User: The target is an ABM domain-containing protein from unclassified Chloroflexota, possibly just one domain of it.

Target sequence: MIVVAAKLKAVEGKGDELEKEFRKLAPKVLKDPGAIIYVVHRKVDAPNEFLVYEKYESGEALKFHGSTEHFREFSKAIATLLDGRPEVGIYNELT

Starting 94-residue minibinder: QLFDDDFDEIFDALIELGEEADDDAYDALEELLKSKGIDSKFIRKFLKAVKRELEAVKKAKKKDGDDEKAAIRFYLFMQYARYDINKYLDKQQQ

Where do they meet?

Expert: The site combines helical target residues between G59 and T80, strand residues including I2, V4, V88 and I90, and a loop around R85. Binder helix 4 covers most of it, while helix 1 faces the target's R72 and K76. The structures here are computed rather than measured, so every effect on binding is a prediction.

User: The first step changes the binder by D8M+F74H+K87R. Is that a gain or a loss?

Expert: A predicted loss, so the starting design stays. M8 rests against target R72 but forfeits the aspartate's salt bridges to R72 and K76. H74 only grazes target K63, and R87 drops the hydrogen bond to the backbone of target L82. Any of these could contribute.

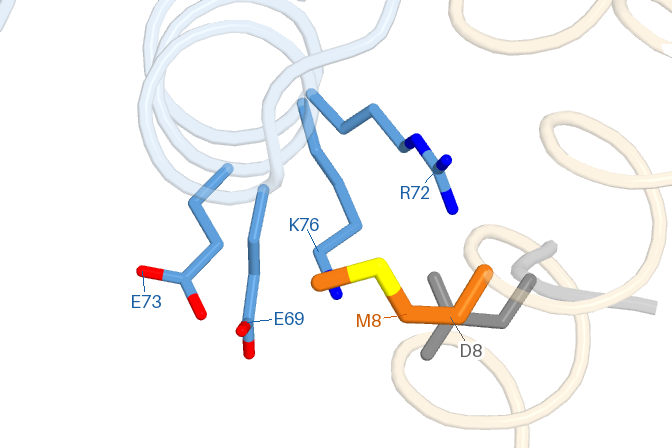
D8M near target R72, E73 and K76, with the old side chain gray, the new one orange and target residues blue. The close-ups each come from a single predicted structure, whose polar contacts are dashed; the text follows the consensus of the predictions, so the two can differ.

User: Would A71G+I72R bind any differently from the best design so far?

Expert: Yes, far more weakly in the prediction, which finds no reliable placement for the binder. Binder A71 normally nestles against target G59, E60 and K63, and I72 against target I90. Glycine may loosen the helix, and arginine may suit that nonpolar spot poorly.

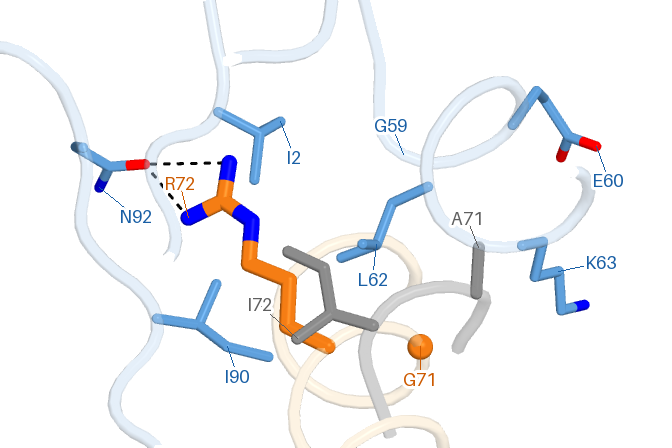
I72R and A71G near target I2, G59, K63 and I90.

User: Does D4F+D8E+L76Y do anything to binding?

Expert: It is predicted to weaken it greatly, again leaving the binder's position uncertain. Binder D4 scarcely reaches the target, and D8E keeps its charge. Tyrosine might be too bulky where L76 meets target V88 and I90, but that is only an inference.

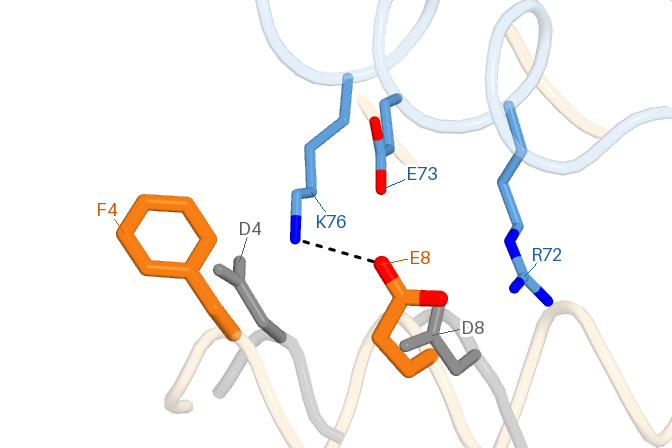
D8E and D4F near target R72, E73 and K76.

User: Is R82Q expected to keep, gain or lose binding?

Expert: It is expected to gain, and becomes the best design so far. The arginine touches target F71 and hydrogen-bonds to S75 and the G66 backbone, whereas glutamine simply lies against S75. Elsewhere, binder F11 reaches target S67, and binder E19 pairs with target K63. Shedding a long, positive side chain near target R72 may let the binder settle better.

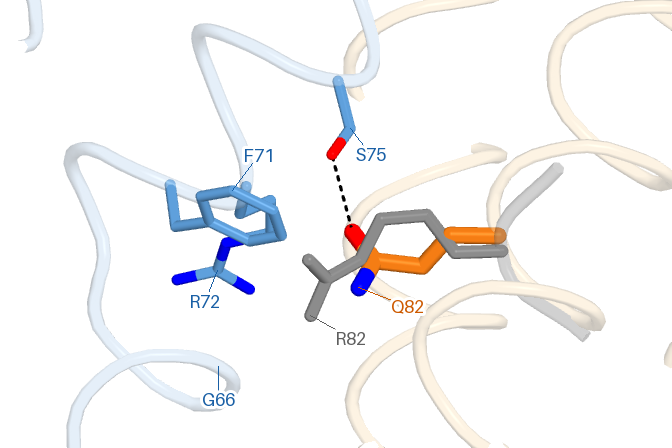
R82Q among target G66, F71, R72 and S75.

User: Should F11A+Y75S+L76Q bind less well than that design?

Expert: Yes, much weaker binding is anticipated. A11 keeps target R72 but loses S67, S75 on the binder keeps target L62 but loses G66 and I90, and Q76 loses target V88. Together they remove much nonpolar surface, the likely cause.

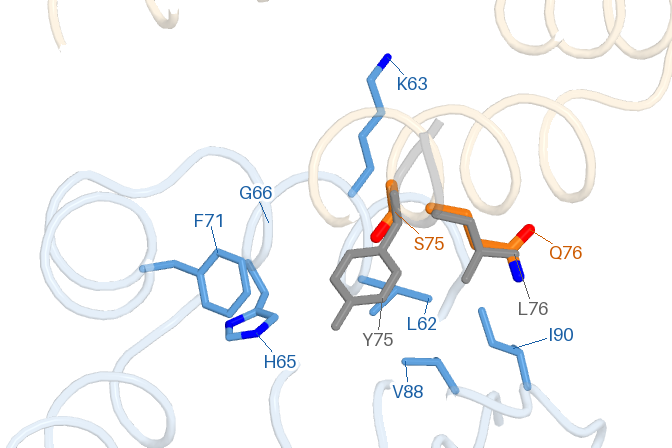
Y75S and L76Q near target L62, G66, V88 and I90.

User: Briefly, A56K and binding?

Expert: No predicted effect, and it is not kept. This position in binder helix 3 has no lasting contact with the target as either alanine or lysine.

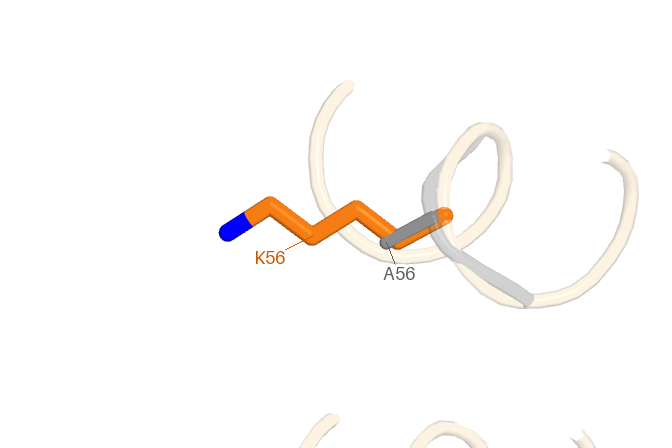
A56K, with no target residue close enough to draw.

User: Is F7W+I15Y a gain or a loss?

Expert: Seemingly neither in the models, so nothing is carried forward. W7 lies against target R72 and K76 just as phenylalanine does. Y15 makes fuller contact with target S67 than isoleucine, without evident benefit.

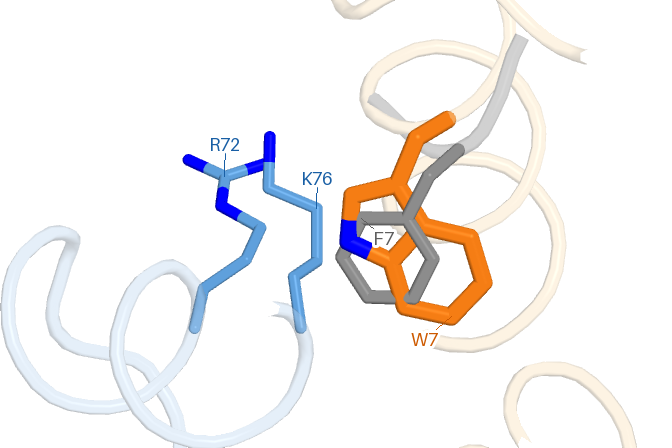
F7W beside target R72 and K76.

User: Would E68V+Y80D+N86Q change how the binder holds on?

Expert: Yes, its predicted hold is weaker. V68 loses the hydrogen bond to the backbone of target G59. Q86 touches target K76 and A79 but gives up the bond to the S75 backbone. D80 swaps ring contact with target R85 for a salt bridge, which apparently cannot offset the losses.

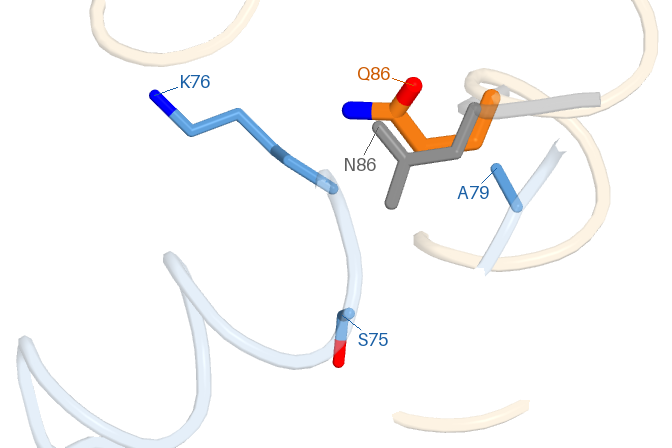
N86Q near target S75, K76 and A79.

User: Does the next step, F7L+I72L, affect binding?

Expert: Yes, it weakens modelled binding. L7 keeps target K76 but loses R72, while L72 touches target I2 and I90 as isoleucine does. Binder F11 also shifts from target S67 to K76. These modest differences do not clearly explain the decline.

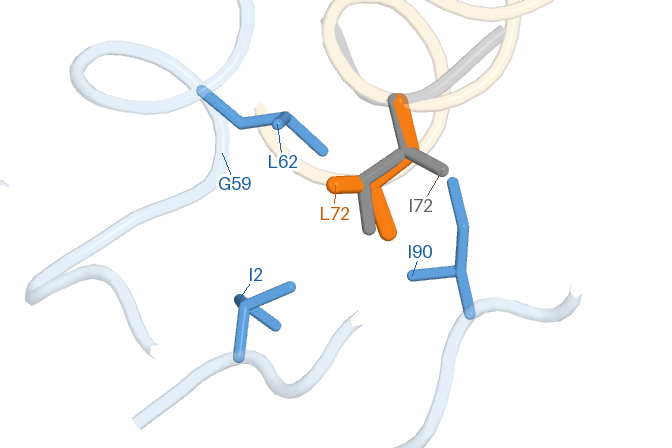
I72L near target I2, G59, L62 and I90.

User: Should F7V+Y26A+E53Y keep, gain or lose binding?

Expert: It gains in the prediction, and all three replacements join the best design so far. V7 only brushes target K76, and binder positions 26 and 53 have no lasting target contact before or after. Binder F11 trades target S67 for K76, Y75 reaches target F71 and Q79 reaches target V88, though the E19 salt bridge goes. The binder may seat differently, but no single replacement can be credited.

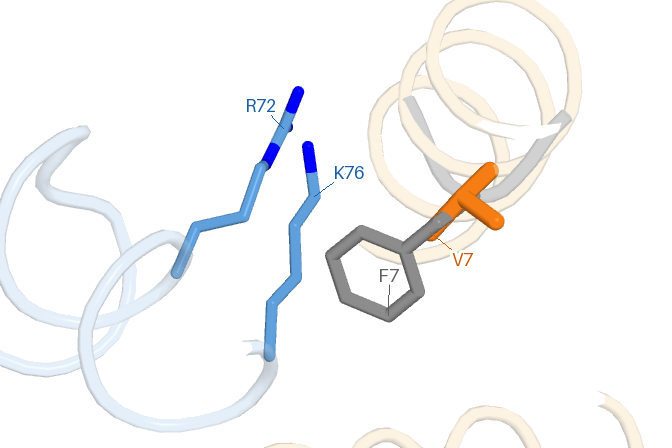
F7V beside target R72 and K76.

User: Would you anticipate weaker binding from D12E+K87R+D90E?

Expert: Yes, the prediction is weaker, although every charge is preserved. E12 still pairs with target R72, and E90 still touches target T80. R87, however, merely leans on target A79, where lysine hydrogen-bonds to the A79 and L82 backbones. Binder D8 also loses its bridge to target K76. Side-chain reach may matter alongside charge.

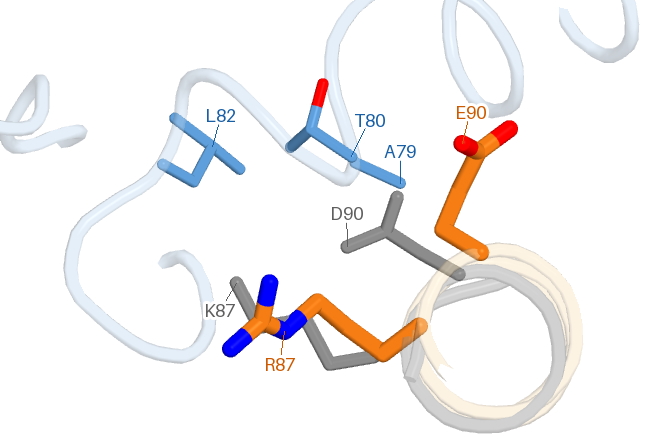
K87R and D90E near target A79, T80 and L82.

User: In short, what of D8R+I15Q+F74R?

Expert: It badly impairs predicted binding. R8 abandons the salt bridges to target R72 and K76, binder D12 loses its own to R72, and R74 brings positive charge beside target K63. Q15 gains a hydrogen bond to target S67, but repulsion from these basic residues probably dominates.

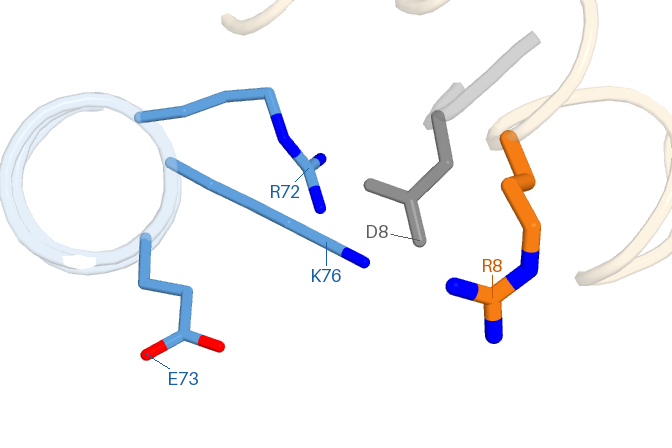
D8R near target R72, E73 and K76.

User: Is Q79V+N86A+K87R a gain or a loss?

Expert: A wash, as modelled. V79 keeps target F71 and exchanges V88 for P86, while A86 and R87 give up their hydrogen bonds to the target backbone. New contacts from binder F74 to target G66 and S67, and from Y75 to target V4, may compensate.

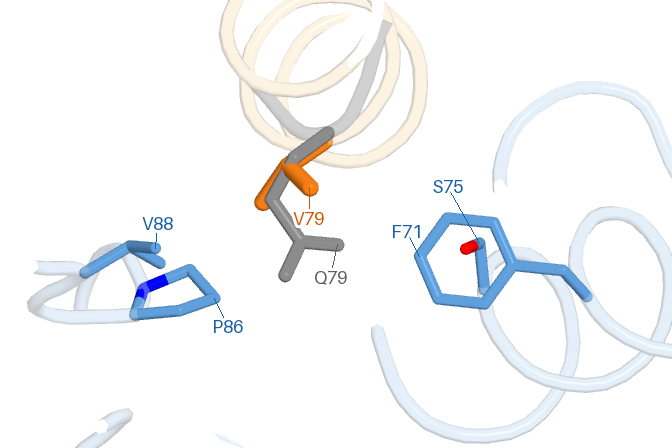
Q79V among target F71, S75, P86 and V88.

User: Would Q79Y+N86A bind any differently?

Expert: Essentially no differently in the prediction, so the best design so far stands. Y79 keeps target F71 and V88 and adds P86, while A86 again loses the bond to the target's S75 backbone. Binder position 79 seems to accommodate quite different sizes.

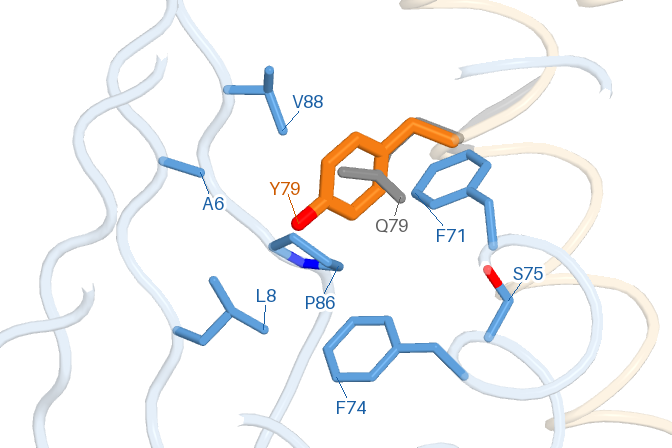
Q79Y near target F71, S75, P86 and V88.

User: Does V7P+E68D+D90R do anything to binding?

Expert: It weakens computed binding, though the replaced positions show little damage. P7 touches target K76, D68 keeps the bond to the target's G59 backbone, and R90 retains target T80 while adding a bond to the K76 backbone. Elsewhere, binder Q79 loses contact with target V88, and Y80 loses its bond to that residue's backbone. Proline may disturb helix 1, but the cause is unresolved.

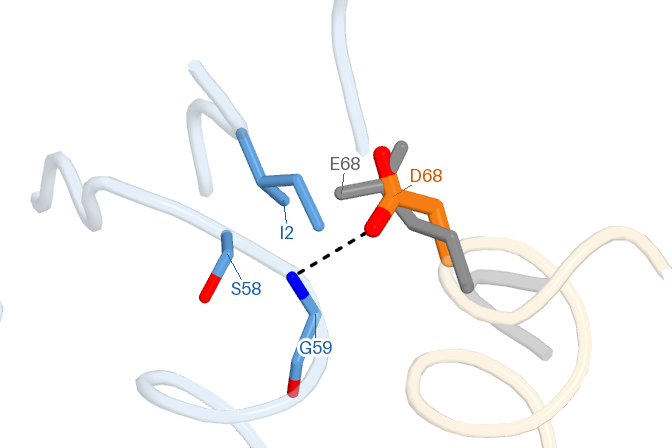
E68D near target I2, S58 and G59.

User: Is E19A+Y75L+Q79R likely to keep, gain or lose binding?

Expert: Likely to keep it, by prediction, and it is not adopted. A19 loses only a faint touch on target K63. L75 contacts target V4 in place of tyrosine's broad spread over L62, H65, G66, F71 and I90. R79 adds a salt bridge to target E54 and a hydrogen bond to H65, possibly making up for the missing ring.

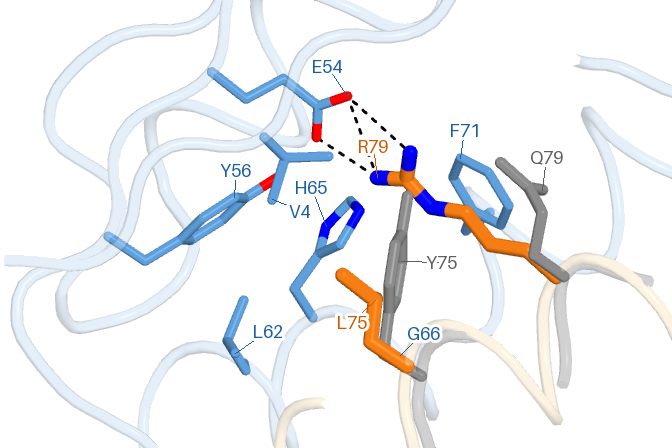
Y75L and Q79R near target V4, E54, H65 and F71.

User: Should D12A+A71V+Y75Q bind less well than the best design so far?

Expert: Yes, far weaker binding is expected. A12 loses the salt bridge to target R72, and Q75 retains only target L62. V71 adds target E60 to alanine's contacts with G59 and K63. As with serine, a polar residue at binder position 75 accompanies a large drop, though neither appears alone.

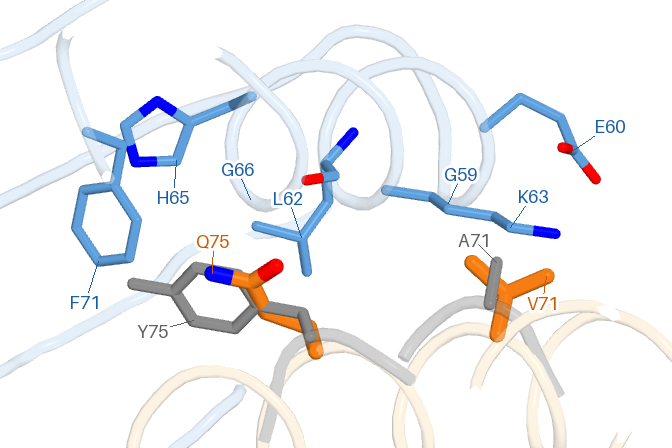
Y75Q and A71V near target G59, L62, K63 and F71.

User: Briefly, I15L+A71D and binding?

Expert: The pair improves predicted binding and is kept. L15 touches target S67 as isoleucine does. D71 retains target G59 and K63 and adds a hydrogen bond to the E60 backbone. Binder I72 also reaches target I2, and F74 extends to target G66 and S67. Aspartate is well suited to accepting hydrogen bonds from backbone near the start of a helix, which may help here, but its share cannot be separated from leucine's.

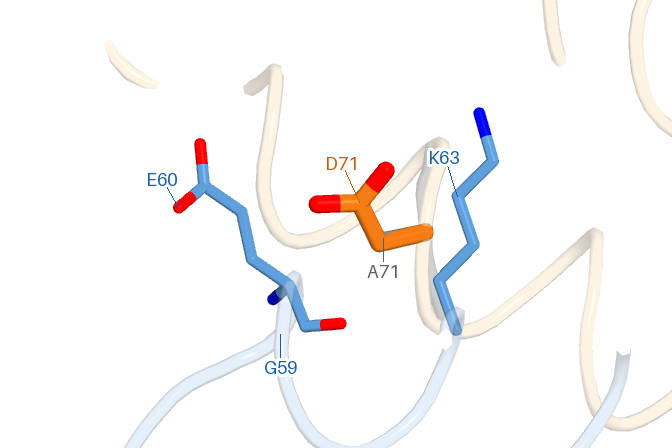
A71D beside target G59, E60 and K63.

User: Which design comes out best overall?

Expert: That last one, carrying F7V+I15L+Y26A+E53Y+A71D+R82Q. Its predicted binding is far better than the starting design's, and its interface is modelled with confidence.

Final sequence: QLFDDDVDEIFDALLELGEEADDDAADALEELLKSKGIDSKFIRKFLKAVKRYLEAVKKAKKKDGDDEKADIRFYLFMQYAQYDINKYLDKQQQ

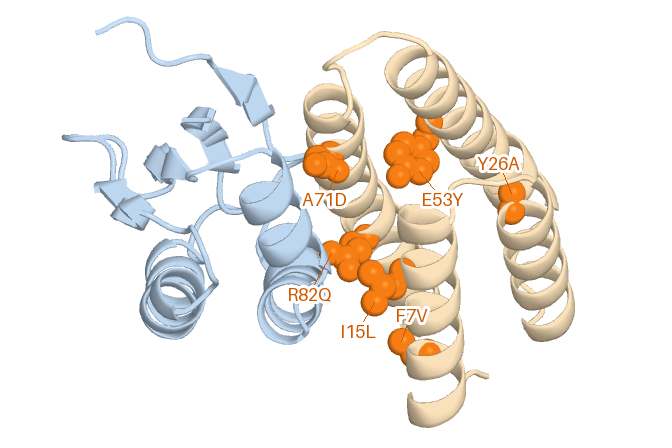
The final complex, with the target pale blue, the binder pale orange and side chains that differ from the start as orange spheres.

User: What does this target want from a binder?

Expert: The predictions favor a nonpolar center on helix 4. Binder I72, Y75 and L76 cover the target's strand residues and neighboring L62 and F71, while F74 lies along target K63 to S67. Binder Y80 and Y83 combine ring contacts around target R85 with hydrogen bonds to the backbone.

Around that center, they favor polar groups that reach the target backbone, as binder E68, D71, N86 and K87 do, and glutamine over arginine at binder position 82, the only gain isolated to one replacement. Binder D8, D12 and D84 supply negative charge for target K76, R72 and R85 respectively, with F11 also resting on R72. Binder position 79 appears tolerant, and position 7 needs no aromatic ring.

They argue against polar replacements at binder positions 72, 75 and 76, removing the acids at 8 and 12, and placing arginine at 8 or 74, beside the target's positive charges. Those warnings come from combined replacements, so each is an inference about its position.